# Tuning a nanobody against virulence-associated protein A'

The target is virulence-associated protein A' from Dichelobacter nodosus: MAPQRMKNPPHPGLLIKSDLDGLGINITEAAKALDVTRAALSEIINGKRGISAKMAWKLSKAFTNSDPEFWLALQAKYDLSQVGEQCADKVRVLWQPSSLDNEGIEVNSSENKVK

The starting nanobody, numbered sequentially along its chain: QVQLQESGGGLVQAGGSLRLSCAASERTDDFGVLGWFRQGPGKEREFAAAIIVIADYPYYADSVKGRFTISRDNDKNTVYLQMNSLKPDDTAVYYCAALEDFLLARYYNPGDYDYWGQGTQVTVSS

Co-folded model of the target and the binder:
């Protein structure tokens, strides 16, 4: 059965949980191996806490076919997926490329927004 | 039902470049991992590159790191392998592969991939 389309990535903790389940390692054992508290690992697995840089290093040590940059990229993709563009609706543009590049395109209809 | 078809192979002089393409029958976002493997003369199929789709994050074999770049275009259902600074040792049949699952530990092992293309020959002459 094919997986569902990845429009909204799962929280990184789900990947950690899936890997631990596949290895038969419970959360208490994993926390000891990762040198973190069980509570901290549980919060990450349950989506209550993101992966910090420190945690990314620890995960890369425990899962040696990964690196810290992977875990942080995974977290960044998730964080962006949880926030829509509208969070920036009131932000003022501070810089943009020269408008001269845009003046080479004569689109009269785009300038008439009056209905 | 997933189909993968490679193209872009050929003969190239050492130091040259090639770009391989792999057309998928589904969107690349539908897979957990997309990878490239290669099999040289008298050798076993070996890992070259993979991209972990959910993180949009690439991994490379040490032998190709810095010379090869994996990428994808979800709108075109295509994954690419840009190969630069080619060496005679890069001569191989290159295979595109896809893995449905997101399990991190599986991207380097050809035995874990669900779907395979038929391969495209790359020959690098001295």
């Amino acid at each position: 059965m094919a997986p569902q389309r990845m429009k909204n990535p799962p929280h990184p903790g789900l990947l950690i949980k899936s890997d631990l389940d596949g290895l038969g390692i419970n959360i208490t054992e994993a926390a000891k191996a990762l040198d973190v508290t069980r509570a901290a690992l549980s919060e990450i697995i349950n989506g209550k806490r993101g992966i910090s840089a420190k945690m990314a290093w620890k995960l890369s040590k425990a899962f040696t076919n990964s690196d810290p940059e992977f875990w942080l990229a995974l977290q960044a993709k998730y964080d962006l997926s949880q926030v829509g563009e509208q969070c920036a609706d009131k932000v003022r543009v501070l810089w943009q490329p020269s408008s001269l590049d845009n003046e080479g395109i004569e689109v009269n209809s785009s300038e008439n927004k009056v209905k | 039902q997933v189909q993968l078809q490679e193209s872009g192979g050929g003969l190239v002089q050492a130091g040259g470049s090639l770009r391989l393409s792999c057309a998928a029958s589904e969107r690349t976002d539908d897979f957990g991992v997309l990878g490239w493997f290669r099999q040289g003369p008298g050798k076993e199929r070996e890992f070259a590159a993979a991209i972990i789709v959910i993180a949009d994050y690439p991994y490379y074999a040490d032998s190709v790191k810095g010379r090869f770049t994996i990428s994808r275009d979800n709108d075109k259902n295509t994954v690419y392998l840009q190969m630069n600074s080619l060496k005679p040792d890069d001569t191989a049949v290159y295979y595109c592969a896809a893995l449905e699952d997101f399990l991190l530990a599986r991207y380097y092992n050809p035995g874990d991939y669900d779907y395979w293309g038929q391969g495209t020959q790359v020959t690098v002459s001295s």

All structures and binding effects here, however plausible, are computed rather than measured.

## 1. D30Y/Y57V/A105H

In the binder's CDR2, Y57 hydrogen-bonds to target D67 and rests against E69 and F70. D30 in CDR1 has no stable contact, and A105 in CDR3 grazes target N65. Would this variant bind better or worse than the parent sequence?

Far worse, by prediction. No reliable pose emerges. Losing the tyrosine's ring and hydroxyl is a plausible cause, though three swaps share the blame.

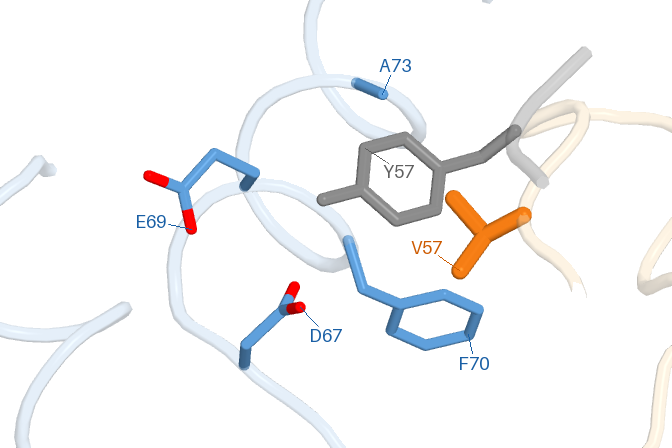
Y57V near target D67, E69 and F70, with the old side chain gray, the new one orange and target residues blue. Throughout, dashed lines are the polar contacts of just the one model drawn; the description keeps to bonds found in a majority of the models.

## 2. L104I

L104 in CDR3 touches target S66, F70 and W71, and its backbone hydrogen-bonds to N65. Is the effect of isoleucine positive, negative or null?

The predicted effect is positive, and L104I joins the parent sequence. I104 keeps those contacts, adds target F63 and D19, and makes a backbone hydrogen bond to D19. Binder F102 also reaches target F70. Branching nearer the backbone may seat the loop better against this aromatic patch.

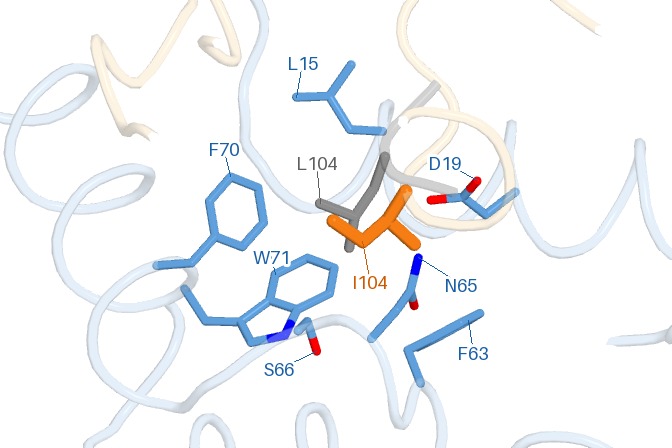
L104I among target D19, F63, N65, F70 and W71.

## 3. L103A/I104S

Binder L103 lies against target D19, beside the newly seated I104. Should we expect smaller side chains to boost binding?

No, expect a decline. A103 only skims the target. S104 still touches target F70 and W71 and hydrogen-bonds to D19, but loses F63 and both backbone hydrogen bonds. Reduced hydrophobic bulk probably matters, though neither swap is tested alone.

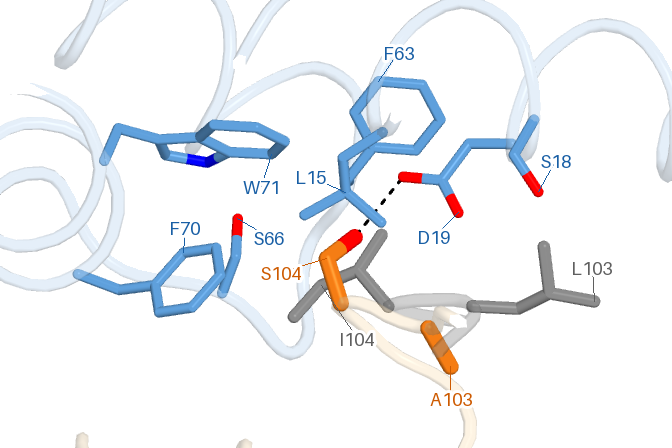
L103A/I104S beside target D19, F63, F70 and W71.

## 4. Y107W

Y107 in CDR3 leans on target N65 and hydrogen-bonds to its backbone. Does tryptophan weaken the interaction?

Yes, the modelled interaction weakens. W107 still touches N65, but the hydrogen bond is gone, and binder I54 loses target P9. A larger ring apparently cannot replace a well-placed hydroxyl.

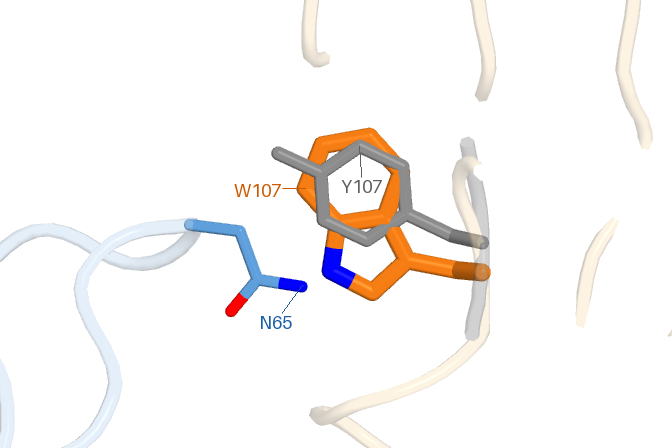
Y107W next to target N65.

## 5. I52L

I52 in CDR2 sits against target F70. Does leucine compromise binding?

Yes, predicted binding suffers. L52 touches the same ring, so the contacts don't explain the drop.

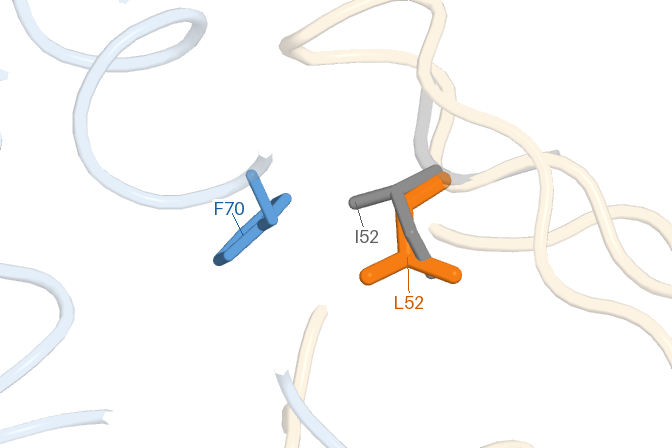
I52L beside target F70.

## 6. I52M/Y57K/Y59H

All three CDR2 residues touch target F70. Both tyrosines also hydrogen-bond to target D67, Y59 through the target's backbone. Does replacing the trio raise, lower or preserve binding?

It lowers predicted binding sharply, leaving no trustworthy pose. Lysine might seem suited to the acidic D67 and E69, but changing so much around F70 probably dismantles the fit.

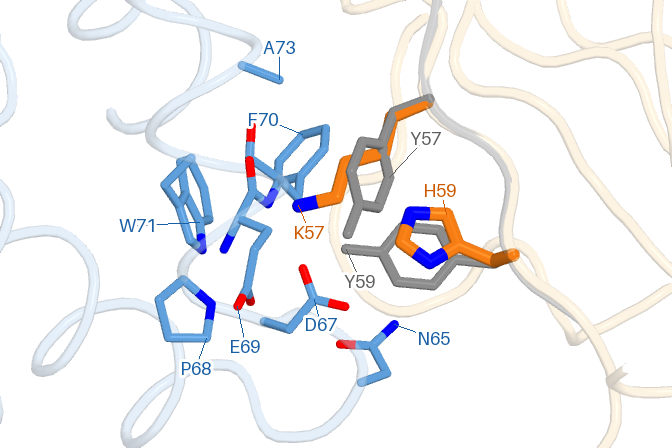
Y57K/Y59H near target D67, E69 and F70, with the variant laid onto the earlier design's pose.

## 7. D101R/A105S/Y108Q

In CDR3, D101 has no lasting contact, A105 brushes target D19 and N65, and Y108 rests on N65. If we ordered this variant, should it bind better or worse?

Better, the prediction says, and all three swaps enter the parent sequence. S105 hydrogen-bonds to target D19 through both backbone and side chain, while R101 grazes S18 and Q108 grazes N65. A hydroxyl suits an aspartate partner, making serine the likeliest contributor, though it isn't isolated.

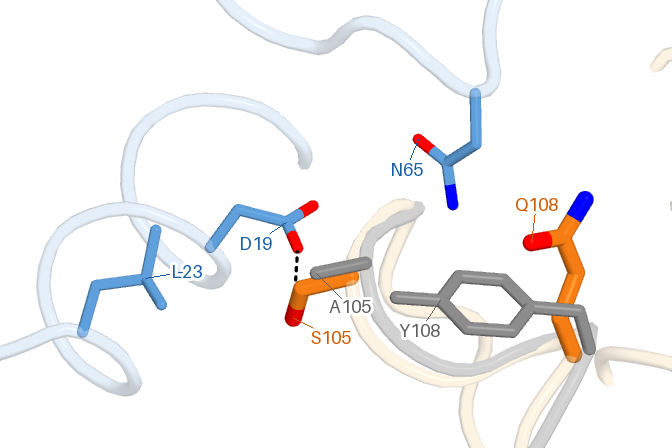
A105S/Y108Q with target D19, L23 and N65.

## 8. Y57I/R106K

Binder Y57 still spans target D67, E69 and F70, while R106 in CDR3 just reaches G22. Is this pair's effect on affinity positive, negative or null?

Strongly negative, as computed. I57 touches target F70 and A73 but loses D67, and K106 finds no steady partner. Binder Y59 also loses target S66 and D67, suggesting that Y57 helps hold its neighbor in place.

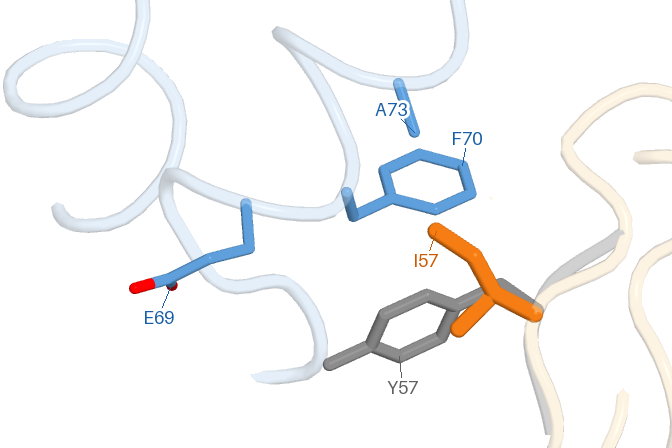
Y57I near target E69, F70 and A73, with the old binder laid onto the new pose.

## 9. L103R

Binder L103 lies along a target helix at S18 and D19. Is arginine likely to boost binding?

No, expect little change, so leucine stays. R103 only brushes target S18, D19 and G22, forming no salt bridge. This position seems to contribute little through close packing.

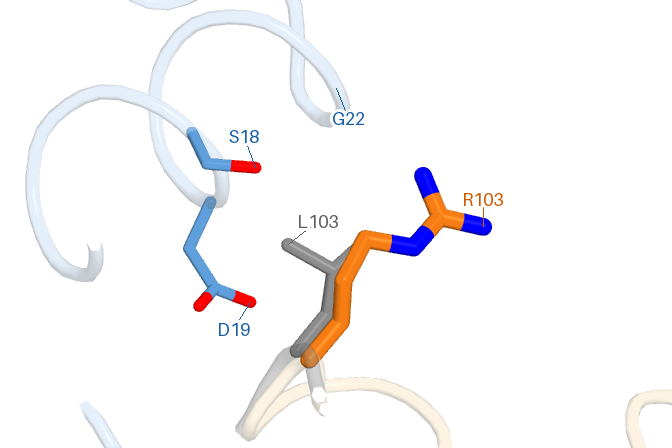
L103R beside target S18, D19 and G22.

## 10. A55P/Y57P/R106Y

A55 in CDR2 touches target F70 and L74, Y57 bonds to D67, and R106 skims G22. Do these swaps weaken the interaction?

Yes, severely in the model. The pose shifts: both prolines touch target F70, but the D67 bond disappears and binder Y59 loses S66, D67 and F70. Y106 gains a hydrogen bond to the backbone of target S18, seemingly too little to offset a disrupted CDR2.

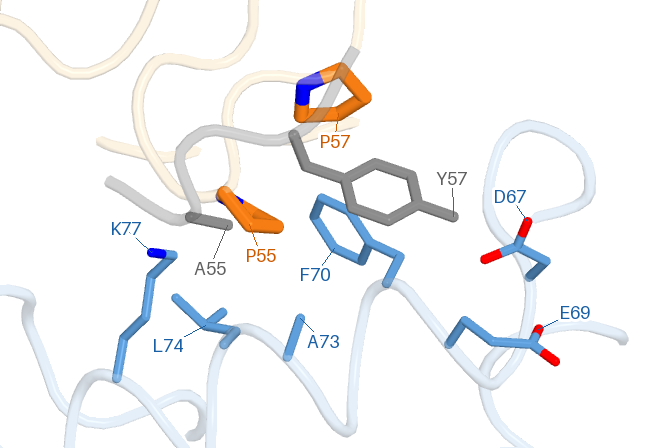
A55P/Y57P near target D67, F70, A73 and L74.

## 11. Y57R/R101L/Y107D

Binder Y57 and Y107 hydrogen-bond to target D67 and N65 respectively, while R101 hardly reaches S18. Is binding compromised?

Yes, predicted binding falls steeply. R57 forms a salt bridge with target D67 and touches F70, but L101 and D107 make no stable contact, and binder Y59 again loses its partners. A charge pair apparently cannot make up for removing both tyrosines.

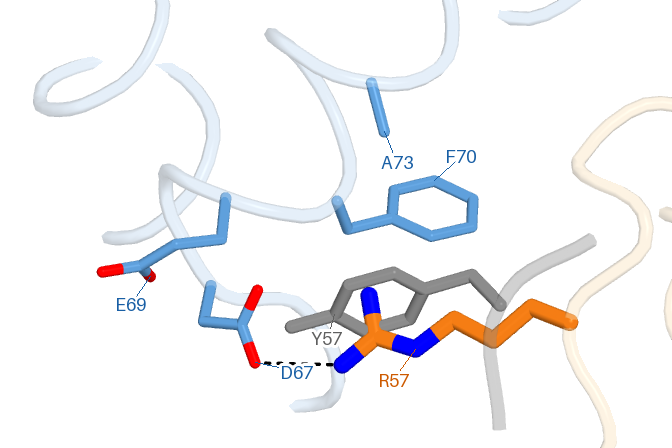
Y57R beside target D67, E69 and F70.

## 12. I54V/L103V

I54 in CDR2 touches target M6 and L74, and L103 touches S18 and D19. Do two valines raise, lower or preserve binding?

They roughly preserve predicted binding, and the parent sequence stands. V54 adds target P9 and P10, while V103 merely grazes D19. Gains and losses elsewhere may cancel out.

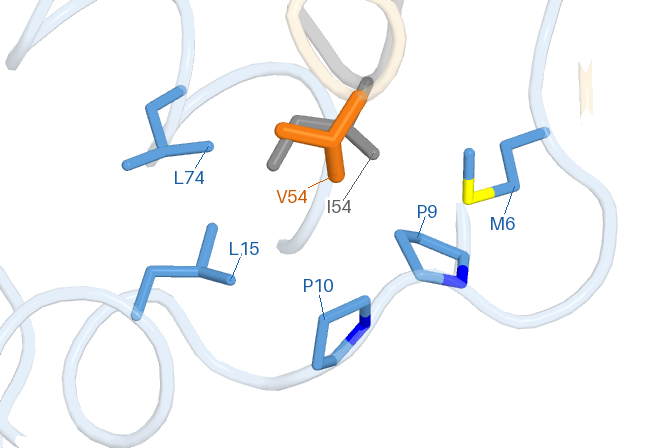
I54V among target M6, P9, P10 and L74.

## 13. A55I/I104D

Binder A55 meets target F70 and L74, while I104 sits against F63, F70 and W71. Should this variant bind better or worse?

Far worse, by prediction. The pose shifts, and D104 leaves the aromatic patch to hydrogen-bond with target S18. I55 adds target A73 and K77, but binder I52 loses F70. A carboxylate probably fits poorly among aromatic rings and beside the acidic D19, though I55 may contribute.

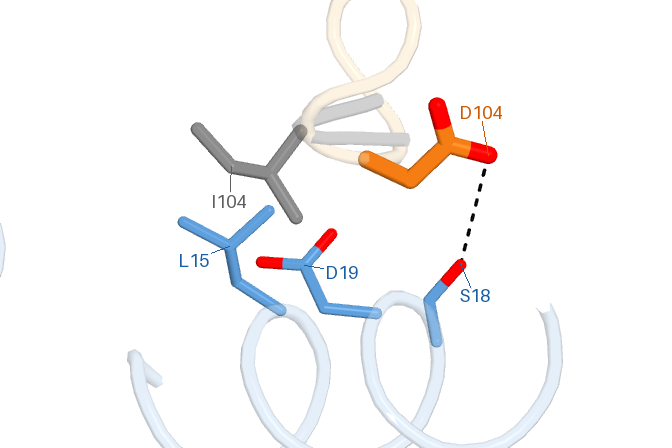
I104D near target L15, S18 and D19, with the old binder laid onto the new pose.

## 14. D56W/L103R

D56 in CDR2 lightly touches target Q4 and K77, and L103 rests on S18 and D19. Is the effect positive, negative or null?

The computed effect is negative. W56 finds no stable contact, R103 grazes target D19 and G22, and binder A55 loses F70. Since L103R alone is predicted to be neutral, D56W is the likely cause, perhaps because its bulk unsettles the loop.

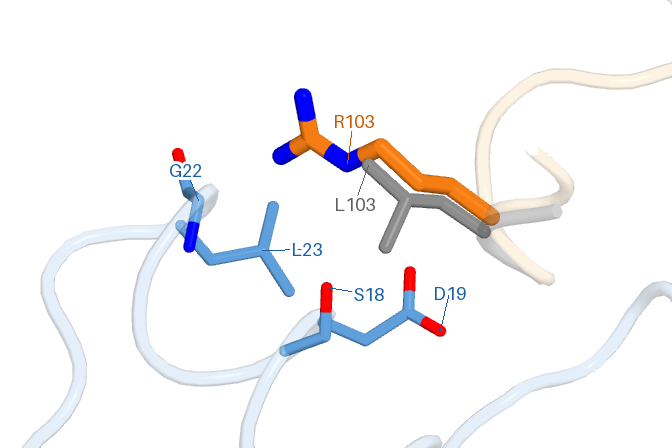
L103R near target S18, D19, G22 and L23.

## 15. I54V/A55V

Binder I54 touches target M6 and L74, and A55 touches F70 and L74. Can we expect a boost from valine at both?

Yes, a boost is predicted, and both swaps are kept. V54 now rests on target P9, while V55 keeps F70 and L74 and adds K77. Binder S105 also gains target L23. A little more bulk at 55 plausibly fills space along the helix, but A55V is never tested alone.

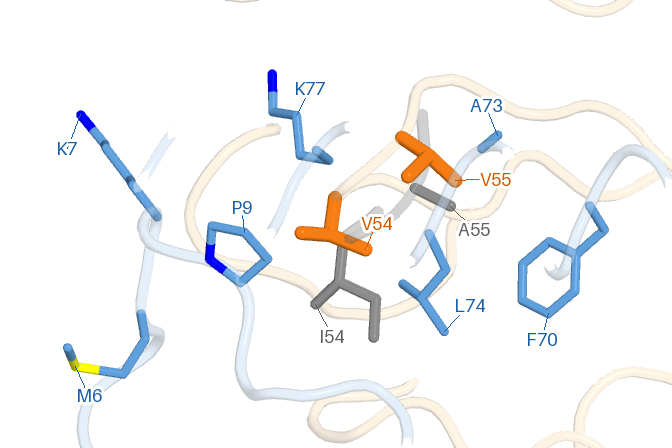
I54V/A55V near target P9, F70, L74 and K77.

## What the target wants

The best design carries I54V/A55V/D101R/L104I/A105S/Y108Q and is predicted to bind far better than the start, with a confidently modelled interface: QVQLQESGGGLVQAGGSLRLSCAASERTDDFGVLGWFRQGPGKEREFAAAIIVVVDYPYYADSVKGRFTISRDNDKNTVYLQMNSLKPDDTAVYYCAALERFLISRYQNPGDYDYWGQGTQVTVSS

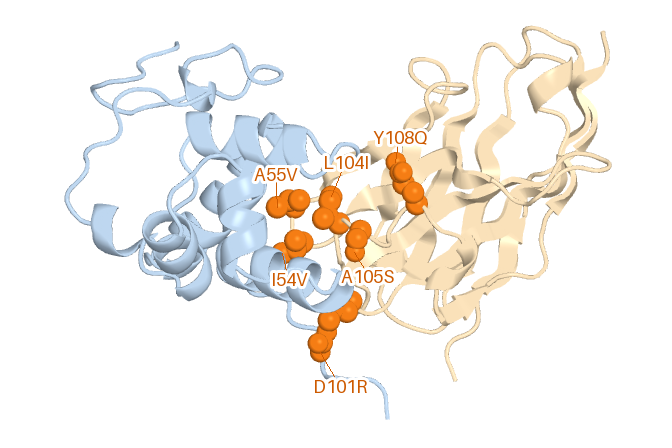
The final complex, with the target pale blue, the binder pale orange and side chains that differ from the start as orange spheres.

The predictions favor a hydrophobic collar around target F70, built from binder I52, V55, Y57, Y59 and F102. Isoleucine is preferred over leucine at 52, and also at 104, which meets target F63 and S66. Paired valines suit 54 and 55.

They also favor hydroxyls at the polar edges: binder Y57 for target D67, Y107 for the backbone of N65, and S105 for D19. Backbone hydrogen bonds from I104 to target D19 and N65 further anchor CDR3. Binder position 103 is more forgiving, tolerating arginine and, alongside I54V, valine.

Above all, the predictions argue against replacing Y57: every variant lacking it fares far worse, although each carries other swaps too. They also discourage serine or aspartate at 104 and tryptophan at 107 or, probably, 56.